User: The target is DUF1330 domain-containing protein, from Chloroflexota bacterium.
Target sequence: MPGYVIVNYNVNDLEAYQKYPPAVGPTIAQYGGKVLVADREVKHVEGSPKQVIVIIEFESEEAAQQWYNSPEYTAVKGLRTSATEGWLAIAKGFVMPKG
Starting binder sequence: SRHLSEEERRAIDEAERLLNEVMRAFNEILEELLKEVKRKEEEAGGDEEKRREVKREYRILEKIFNEMEELYLYMLNRINEAR

Backbone model:
Amino acid sequence: MPGYVIVNYNVNDLEAYQKYPPAVGPTIAQYGGKVLVADREVKHVEGSPKQVIVIIEFESEEAAQQWYNSPEYTAVKGLRTSATEGWLAIAKGFVMPKG
Amino acid sequence: SRHLSEEERRAIDEAERLLNEVMRAFNEILEELLKEVKRKEEEAGGDEEKRREVKREYRILEKIFNEMEELYLYMLNRINEAR
């Protein structure tokens, strides 16, 4: 059952932030993540979404958690968290209930 | 081919290496341009017209960054799927 990392944020300091995407990319691949969405100019339709949405699919919720807590990601996480305002969550994939 | 040969695997590894090298060079250039825009902002002081011009330059660099990083992540996905 897949797990999903969902993140939505505004970039407050582009100079500091610009190093993050090339640094995080290899860590996502290393832990089997697949970027499904990487939209940096999100269309505002309802509510107050932030500028950037990224959605990453992992083999499982546990795999997503392992990536997030990994030494490799922890080493680069600060490039995002220090330069942005927003949130990151991990969600489990939907499974249809059986009769 | 239904199976990756050793030569194909090495080609994929080389493509990833070149992608990362190109992106590193791009990020270095972008960093210098952002520093230059920051210097112009500081030199503009209270000049409102120059401040608007600097903000326009910053937004152009931001748009270029966004497009390049989207392409980078797309290409990285494709490379990793080929393995």
All the structures here are modelled, and every verdict on binding is a prediction resting on a computed score of the interface, not a measurement.
Let me begin with Arg24, in the binder's helix 1, which has no steady contact with the target. So if I introduce R24T, does predicted binding go down?

Expert: No, it is predicted to hold steady, so the starting design remains the best design so far. Thr24 has no steady contact with the target either. Swapping a long, charged side chain for a small one probably matters little where neither meets the target.

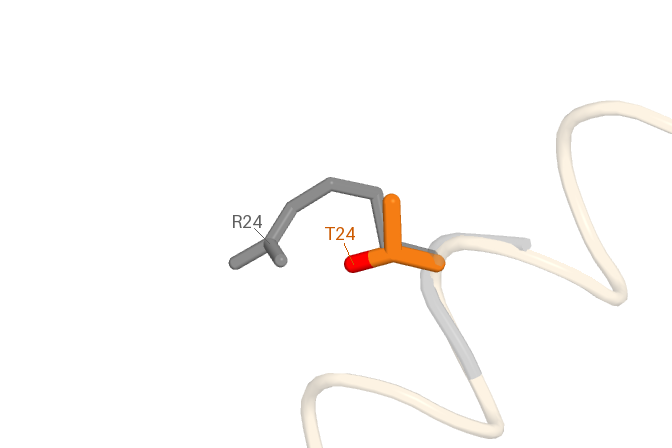
Close-up of R24T, with the old side chain in gray and the new one in orange; target residues would be blue, but none is close enough to be drawn. Dashes in these pictures mark polar contacts in a single prediction; the description keeps to bonds found in a majority of the models.

User: Next is a double mutant in helix 1, N27V + E31S. Asn27 rests on target Gln18, while Glu31 forms a salt bridge with target Lys19 but also sits close to target Glu15, which has the same charge. Would you expect this pair to destabilise the binder–target complex?

Expert: No, the complex is predicted to be far more stable, and this mutant becomes the best design so far. Val27 lies against target Gln18, Lys19 and Pro22, and Ser31 hydrogen-bonds to Gln18 through its backbone. Nearby, binder Met23 now reaches target Pro22 and binder Glu69 gains contact and a hydrogen bond with target Tyr17, though binder Glu62 loses its hydrogen bond to target Gln51. A nonpolar side chain beside Pro22 and one less negative charge near Glu15 may both help, but the pair can't be split from this result.

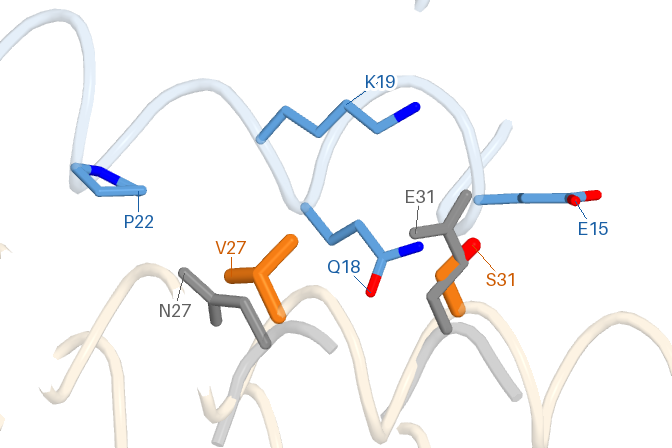
Close-up of N27V + E31S, with target Glu15, Gln18, Lys19 and Pro22.

User: Now L34F + Y72W. Leu34, in helix 1, touches target Leu14 and Glu15; Tyr72, in helix 2, covers target Pro21, Pro22 and Gly25. Would you kindly tell me whether the variant is a gain or a loss for predicted binding, in your view?

Expert: Seemingly a loss, and a large one by the prediction, so the best design so far is unchanged. The model can't place either Phe34 or Trp72 with any certainty, so there are no new contacts to read. Both new side chains are bulkier than the old, and perhaps at least one has too little room, but nothing here shows which.

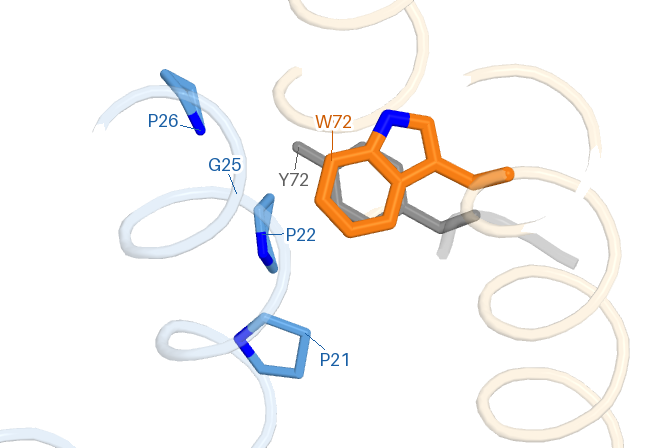
Close-up of Y72W, with target Pro21, Pro22, Gly25 and Pro26.

User: Before I put K55R + E70L on the order sheet, tell me: does it hurt predicted binding to the target? Both are in helix 2. Lys55 has no steady target contact, and Glu70 only grazes target Arg40.

Expert: No, it is predicted to help, and the mutant is carried forward as the best design so far. Arg55 still has no steady contact, whereas Leu70 settles against target Ala38. Binder Glu69 no longer lies against target Tyr17, though it keeps its hydrogen bond there. The likelier source of the gain is nonpolar Leu70 meeting nonpolar Ala38, but K55R was never tried alone.

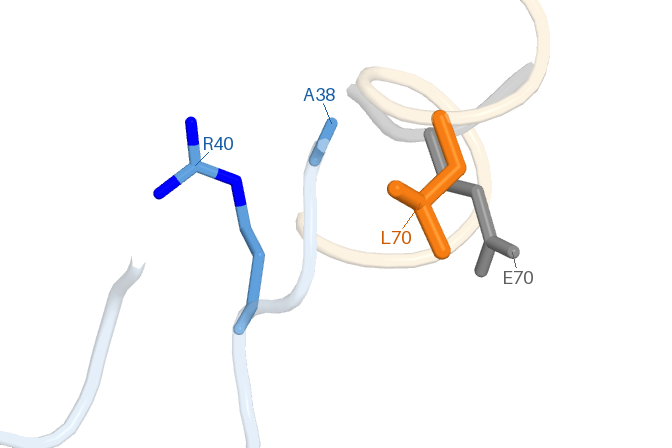
Close-up of E70L, with target Ala38 and Arg40.

User: Staying in helix 2, is E69Q + L76A a predicted upgrade? Glu69 hydrogen-bonds to target Tyr17, touches target Pro21 and Arg40, and forms a salt bridge with that Arg40. Leu76 sits on target Gly25.

Expert: No, it is predicted to be a steep downgrade, and the best design so far stands. Gln69 still touches target Pro21 and Arg40 but loses the hydrogen bond and the salt bridge, and Ala76 has no steady contact. In helix 1, binder Met23 and Arg24 lose target Pro22, and Ser31 loses its backbone hydrogen bond to target Gln18. Removing a charge and shortening a nonpolar side chain could each cost something; this mutant can't say how much.

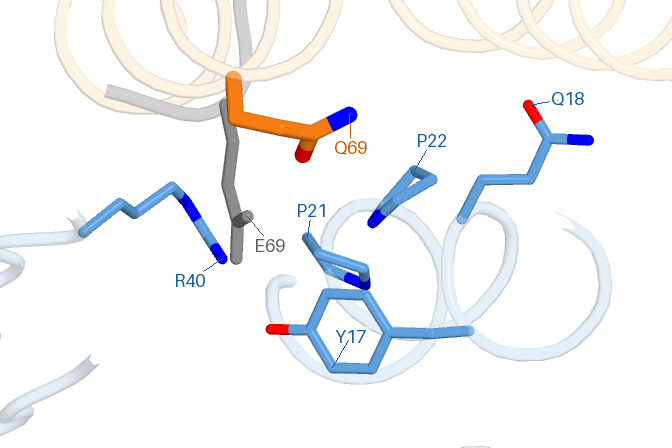
Close-up of E69Q in the double mutant, with target Tyr17, Gln18, Pro21, Pro22 and Arg40.

User: Then take E69Q by itself, with Leu76 left alone. Glu69 has the same contacts as before: target Tyr17, Pro21 and Arg40. I'm tempted to drop this mutant from the panel. Would that mean missing a better predicted binder?

Expert: No, drop it; predicted binding falls sharply even with this single mutation, and Glu69 stays in the best design so far. Gln69 hydrogen-bonds to both target Tyr17 and Arg40 and still touches Pro21 and Arg40. What it can't supply is the negative charge, so the salt bridge to Arg40 is probably what counts. L76A remains unjudged on its own.

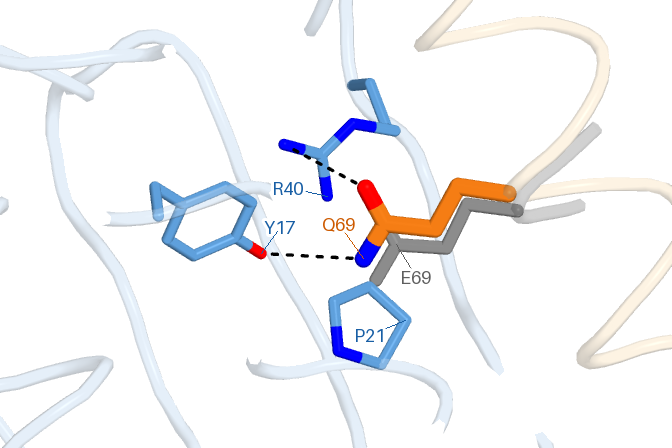
Close-up of E69Q as a single mutation, with target Tyr17, Pro21 and Arg40.

User: Back in helix 1, Asn20 comes only marginally close to target Pro26. So if I introduce N20T, does predicted binding go down?

Expert: No, it is predicted to go up, and N20T joins the best design so far. Thr20 makes firm contact with target Pro22 and Pro26, although binder Ser31 loses its backbone hydrogen bond to target Gln18. Threonine is less polar than asparagine, which probably suits a surface made of prolines.

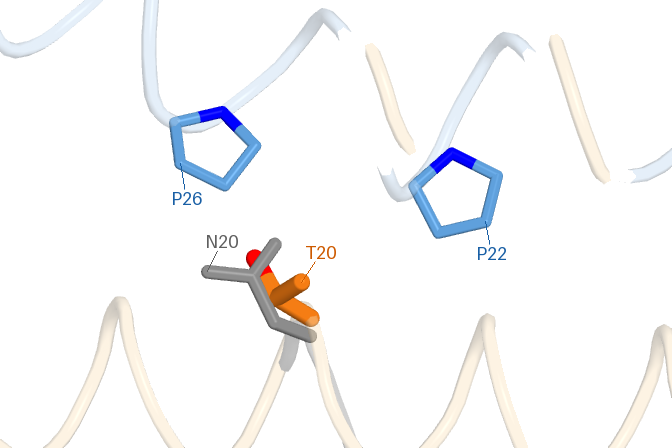
Close-up of N20T, with target Pro22 and Pro26.

User: Would you expect E16P + K35R to destabilise the binder–target complex? Both are in helix 1. Glu16 is only loosely near target Pro26 and Ala29, and Lys35 is only loosely near target Glu15.

Expert: Yes, the complex is predicted to be less stable, so neither mutation is kept. Arg35 does form a salt bridge with target Glu15, but Pro16 has no steady contact, and binder Asn80 in helix 2 lets go of target Ala29. Proline tends to disrupt helices, which may outweigh the new salt bridge, though the two mutations weren't separated.

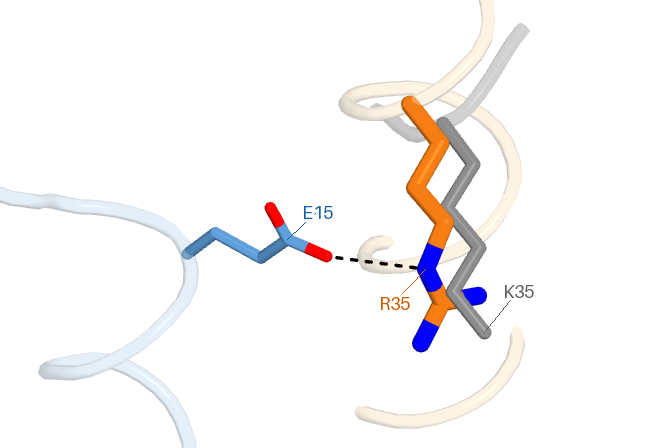
Close-up of K35R, with target Glu15.

User: Next, L30F + F65D. Leu30, in helix 1, lies on target Gln18. Phe65, in helix 2, touches target Leu14, Tyr17, Gln18 and Pro21. Would you kindly tell me whether the variant is a gain or a loss for predicted binding, in your view?

Expert: Seemingly a loss by the prediction, and the best design so far is unchanged. Phe30 reaches target Leu14 as well as Gln18, Asp65 forms a salt bridge with target Arg40, and binder Leu76 picks up target Ala29. Against that, Asp65 gives up all four of Phe65's contacts, binder Tyr58 and Glu62 lose target Leu14, and binder Glu69 loses its hydrogen bond to target Tyr17. A small charged side chain is likely a poor substitute for a large aromatic one beside Leu14 and Pro21, though L30F may contribute too.

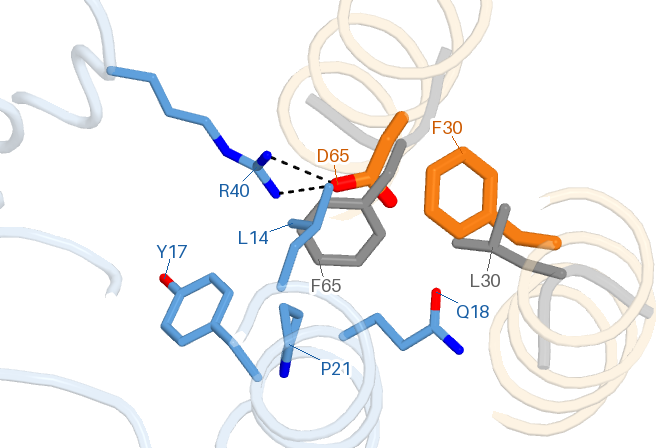
Close-up of L30F + F65D, with target Leu14, Tyr17, Gln18, Pro21 and Arg40.

User: Before I put V27I + E62Y on the order sheet, tell me: does it hurt predicted binding to the target? Val27, in helix 1, touches target Gln18, Lys19 and Pro22; Glu62, in helix 2, touches target Leu14.

Expert: Yes, predicted binding suffers, and the best design so far keeps Val27 and Glu62. Yet Ile27 touches the same three target residues and Tyr62 still touches Leu14. The contacts don't explain the drop, nor do they show which mutation is responsible.

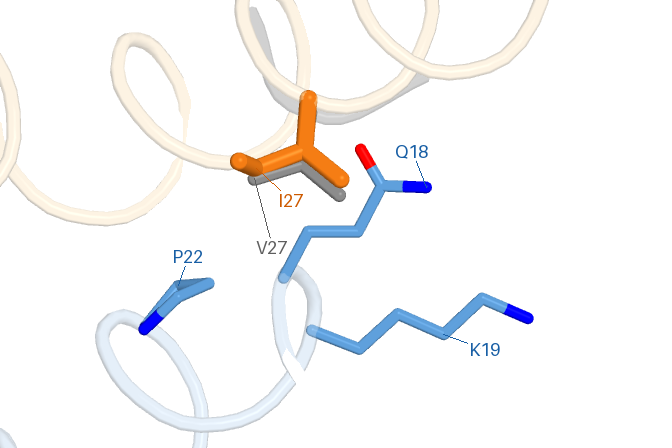
Close-up of V27I, with target Gln18, Lys19 and Pro22.

User: Is L30P + S31D a predicted upgrade? These neighbours are in helix 1. Leu30 lies on target Gln18, and Ser31 is only lightly in reach of target Glu15 and Gln18.

Expert: No, it is predicted to be a severe downgrade, and it isn't carried forward. Asp31 gains a hydrogen bond to target Gln18 and a salt bridge with target Lys19, but it also brings a negative charge close to target Glu15. Pro30 hardly meets Gln18. The helix-disrupting proline, the like charges or both may be to blame.

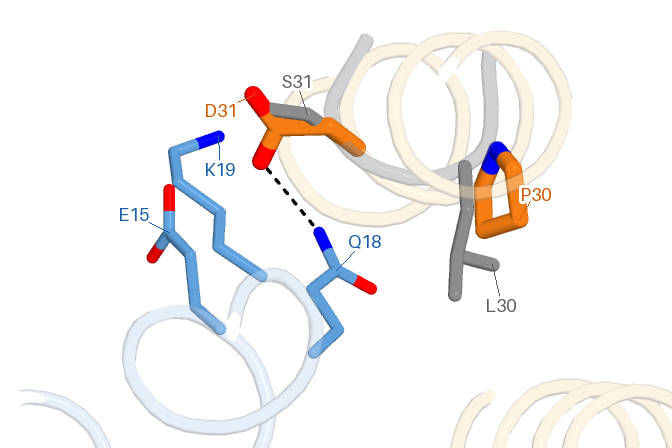
Close-up of L30P + S31D, with target Glu15, Gln18 and Lys19.

User: In helix 2, Asn66 touches and hydrogen-bonds to target Arg40, while the side chain of Asn77 hydrogen-bonds to the backbone of target Val35 and rests against that residue. I'm tempted to drop N66S + N77E from the panel. Would that mean missing a better predicted binder?

Expert: No, drop it; predicted binding declines greatly, and the best design so far is unchanged. Ser66 keeps the hydrogen bond to target Arg40 but not the packing. Glu77 shifts to target Lys34 and loses Val35 altogether. Binder Phe65 gains contact with Arg40, but binder Tyr72 loses target Gly25, Asn80 loses target Ala29, and Glu81 loses its salt bridge with Lys34. The lost hydrogen bond to the Val35 backbone is a plausible cause, but N66S can't be ruled out.

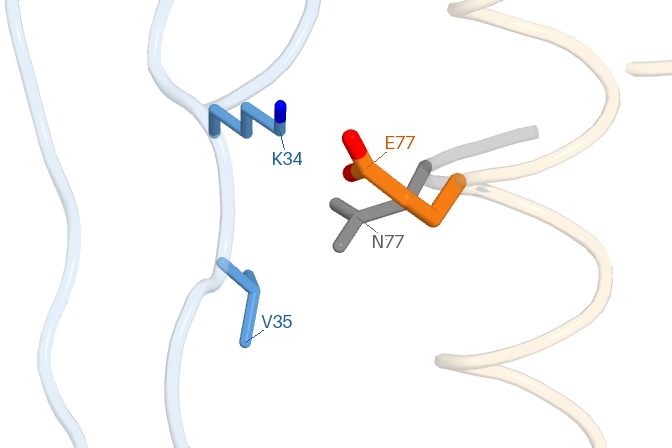
Close-up of N77E, with target Lys34 and Val35.

User: Leu33, in helix 1, has no steady contact with the target. So if I introduce L33Y, does predicted binding go down?

Expert: No, it is predicted to hold steady, so there is no reason to replace the best design so far. Tyr33 doesn't settle on the target either, and the one change nearby is that binder Arg24 loses target Pro22. A larger, aromatic side chain probably changes little at a position that doesn't meet the target.

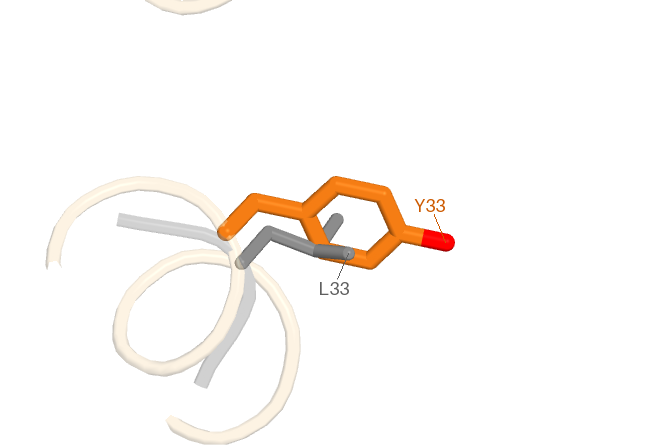
Close-up of L33Y, with no target residue close enough to be drawn.

User: Would you expect V27R + E81D to destabilise the binder–target complex? Val27, in helix 1, touches target Gln18, Lys19 and Pro22. Glu81, near the end of helix 2, forms a salt bridge with target Lys34.

Expert: Yes, the complex is predicted to be strongly destabilised, and both original residues stay. Arg27 touches Pro22 and hydrogen-bonds to Gln18 through its backbone, but Asp81 has no steady contact. Binder Ser31 and Lys35 pick up target Glu15, while binder Thr20 loses target Pro22 and Pro26, and binder Met23 loses Pro22. A positive charge near Lys19 and a shorter acid that misses Lys34 are both likely faults, with no way to weigh them separately.

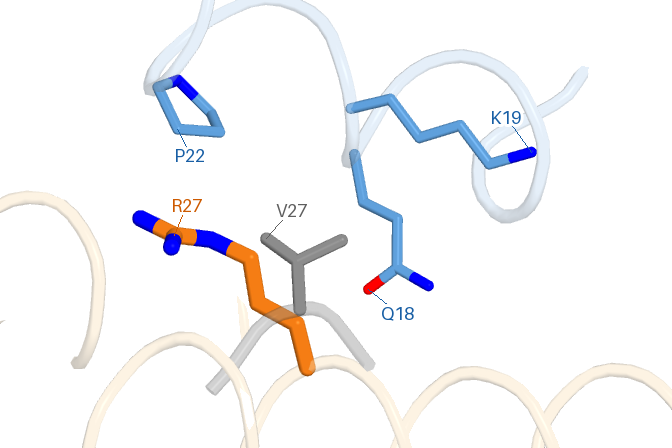
Close-up of V27R, with target Gln18, Lys19 and Pro22.

User: Glu16, in helix 1, is still only loosely near target Pro26 and Ala29. Would you kindly tell me whether the E16F variant is a gain or a loss for predicted binding, in your view?

Expert: Seemingly a loss by the prediction, so Glu16 stays in the best design so far. Phe16 actually makes firmer contact with both Pro26 and Ala29. The contacts therefore don't account for the result; extra touching isn't enough by itself.

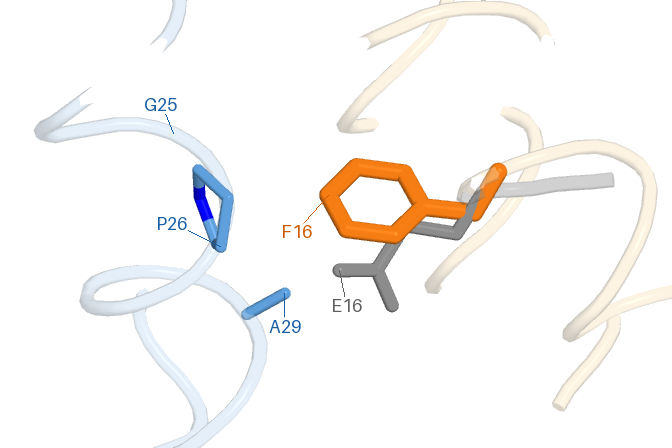
Close-up of E16F, with target Gly25, Pro26 and Ala29.

User: Before I put E16D + V27A on the order sheet, tell me: does it hurt predicted binding to the target? It's the same loosely placed Glu16, together with Val27 and its contacts with target Gln18, Lys19 and Pro22.

Expert: Yes, predicted binding suffers, and the best design so far holds its place. Asp16 has no steady contact. Ala27 touches only Gln18, to which its backbone also hydrogen-bonds, and binder Lys35 gains target Glu15. Alanine is probably too small to cover Lys19 and Pro22 as valine does, though E16D may share the blame.

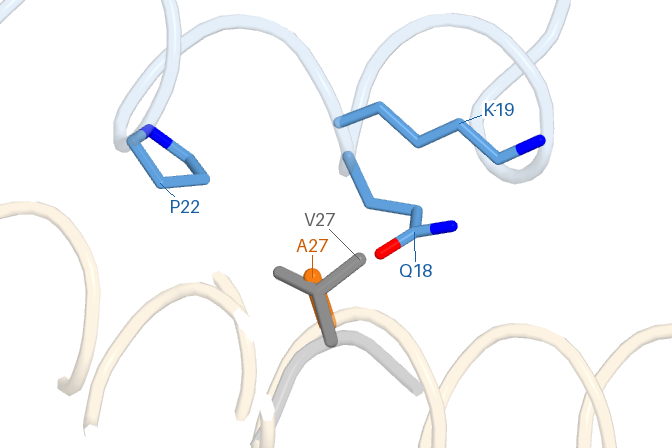
Close-up of V27A, with target Gln18, Lys19 and Pro22.

User: Is N66W a predicted upgrade? Asn66, in helix 2, touches and hydrogen-bonds to target Arg40.

Expert: No, it is predicted to be more of a sidegrade, and the best design so far keeps Asn66. Trp66 spreads over target Val11, Tyr17, Arg40 and Val52 but gives up the hydrogen bond. The wider aromatic contact and the lost polar one may roughly cancel.

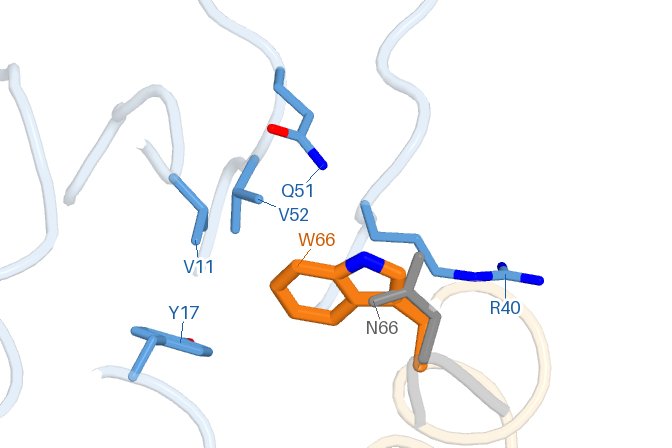
Close-up of N66W, with target Val11, Tyr17, Arg40, Gln51 and Val52.

User: In helix 1, Arg24 now touches target Pro22, and Leu30 lies on target Gln18. I'm tempted to drop R24N + L30D from the panel. Would that mean missing a better predicted binder?

Expert: No, it is predicted to bind about the same, so the best design so far is retained. Asn24 still touches Pro22. Asp30 still touches Gln18 and adds a hydrogen bond to it, which fits a polar partner. Binder Lys35 gains target Glu15, while binder Thr20 loses target Pro26.

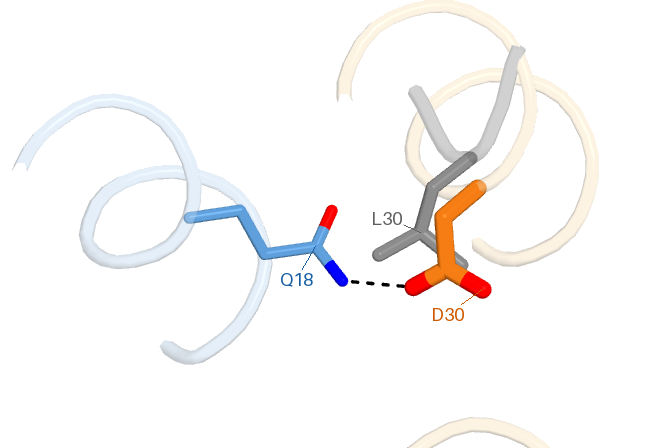
Close-up of L30D, with target Gln18.

User: Which design does that leave as the best overall?

Expert: The one carrying N20T, N27V, E31S, K55R and E70L together. It is predicted to bind far better than the starting design, and its modelled interface is a confident one.
Final binder sequence: SRHLSEEERRAIDEAERLLTEVMRAFVEILSELLKEVKRKEEEAGGDEEKRREVRREYRILEKIFNEMELLYLYMLNRINEAR

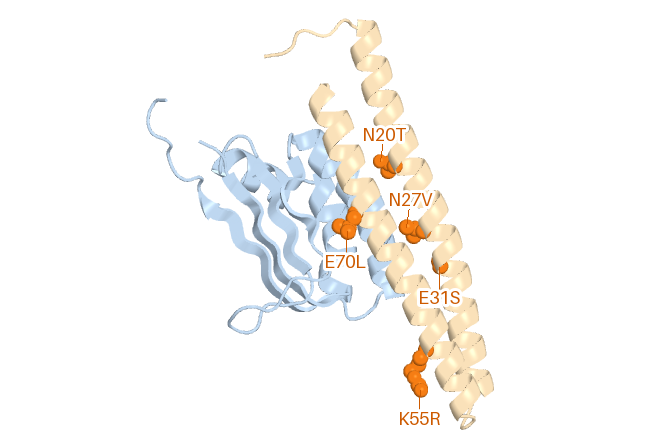
The whole final complex, with the target in pale blue, the binder in pale orange, and the side chains that differ from the start as orange spheres.

User: So what does this target want from a binder?

Expert: The predictions favor two helices, each with its own work. On helix 1, the target's Pro22 and Pro26 call for compact, fairly nonpolar side chains: Thr20, Met23 and Val27. Every departure from Val27 is predicted to be worse, whether larger, smaller or charged, though each was paired with another mutation. Leu34 covers target Leu14 and Glu15. Position 30, facing target Gln18, seems to accept Leu or Asp, but its pairing with proline fares badly. At position 31, small Ser looks safer than an acid near target Glu15, a lesson drawn only from pairs.

On helix 2, the clearest need is a negative charge at position 69, facing target Arg40, because E69Q fails alone. Phe65 appears to supply useful aromatic bulk around target Leu14, Tyr17, Gln18 and Pro21, with Tyr58 and Glu62 also touching Leu14. Tyr72 covers Pro21, Pro22 and Gly25; Leu70 suits Ala38; Leu73 meets Val35; and Leu76 meets Gly25. Near the end, Asn77 holds the Val35 backbone, Asn80 touches Ala29, and Glu81 pairs with Lys34. Position 66 tolerates Asn or Trp.

The predictions advise against proline within helix 1, positive charge near target Lys19, and giving up the acid opposite Arg40. They also favor leaving Glu16 alone, for reasons the contacts don't reveal. Positions 24 and 33 look permissive, so changes there are expected to gain little. And a new contact is no guarantee: E16F gains some and is still predicted to bind less well.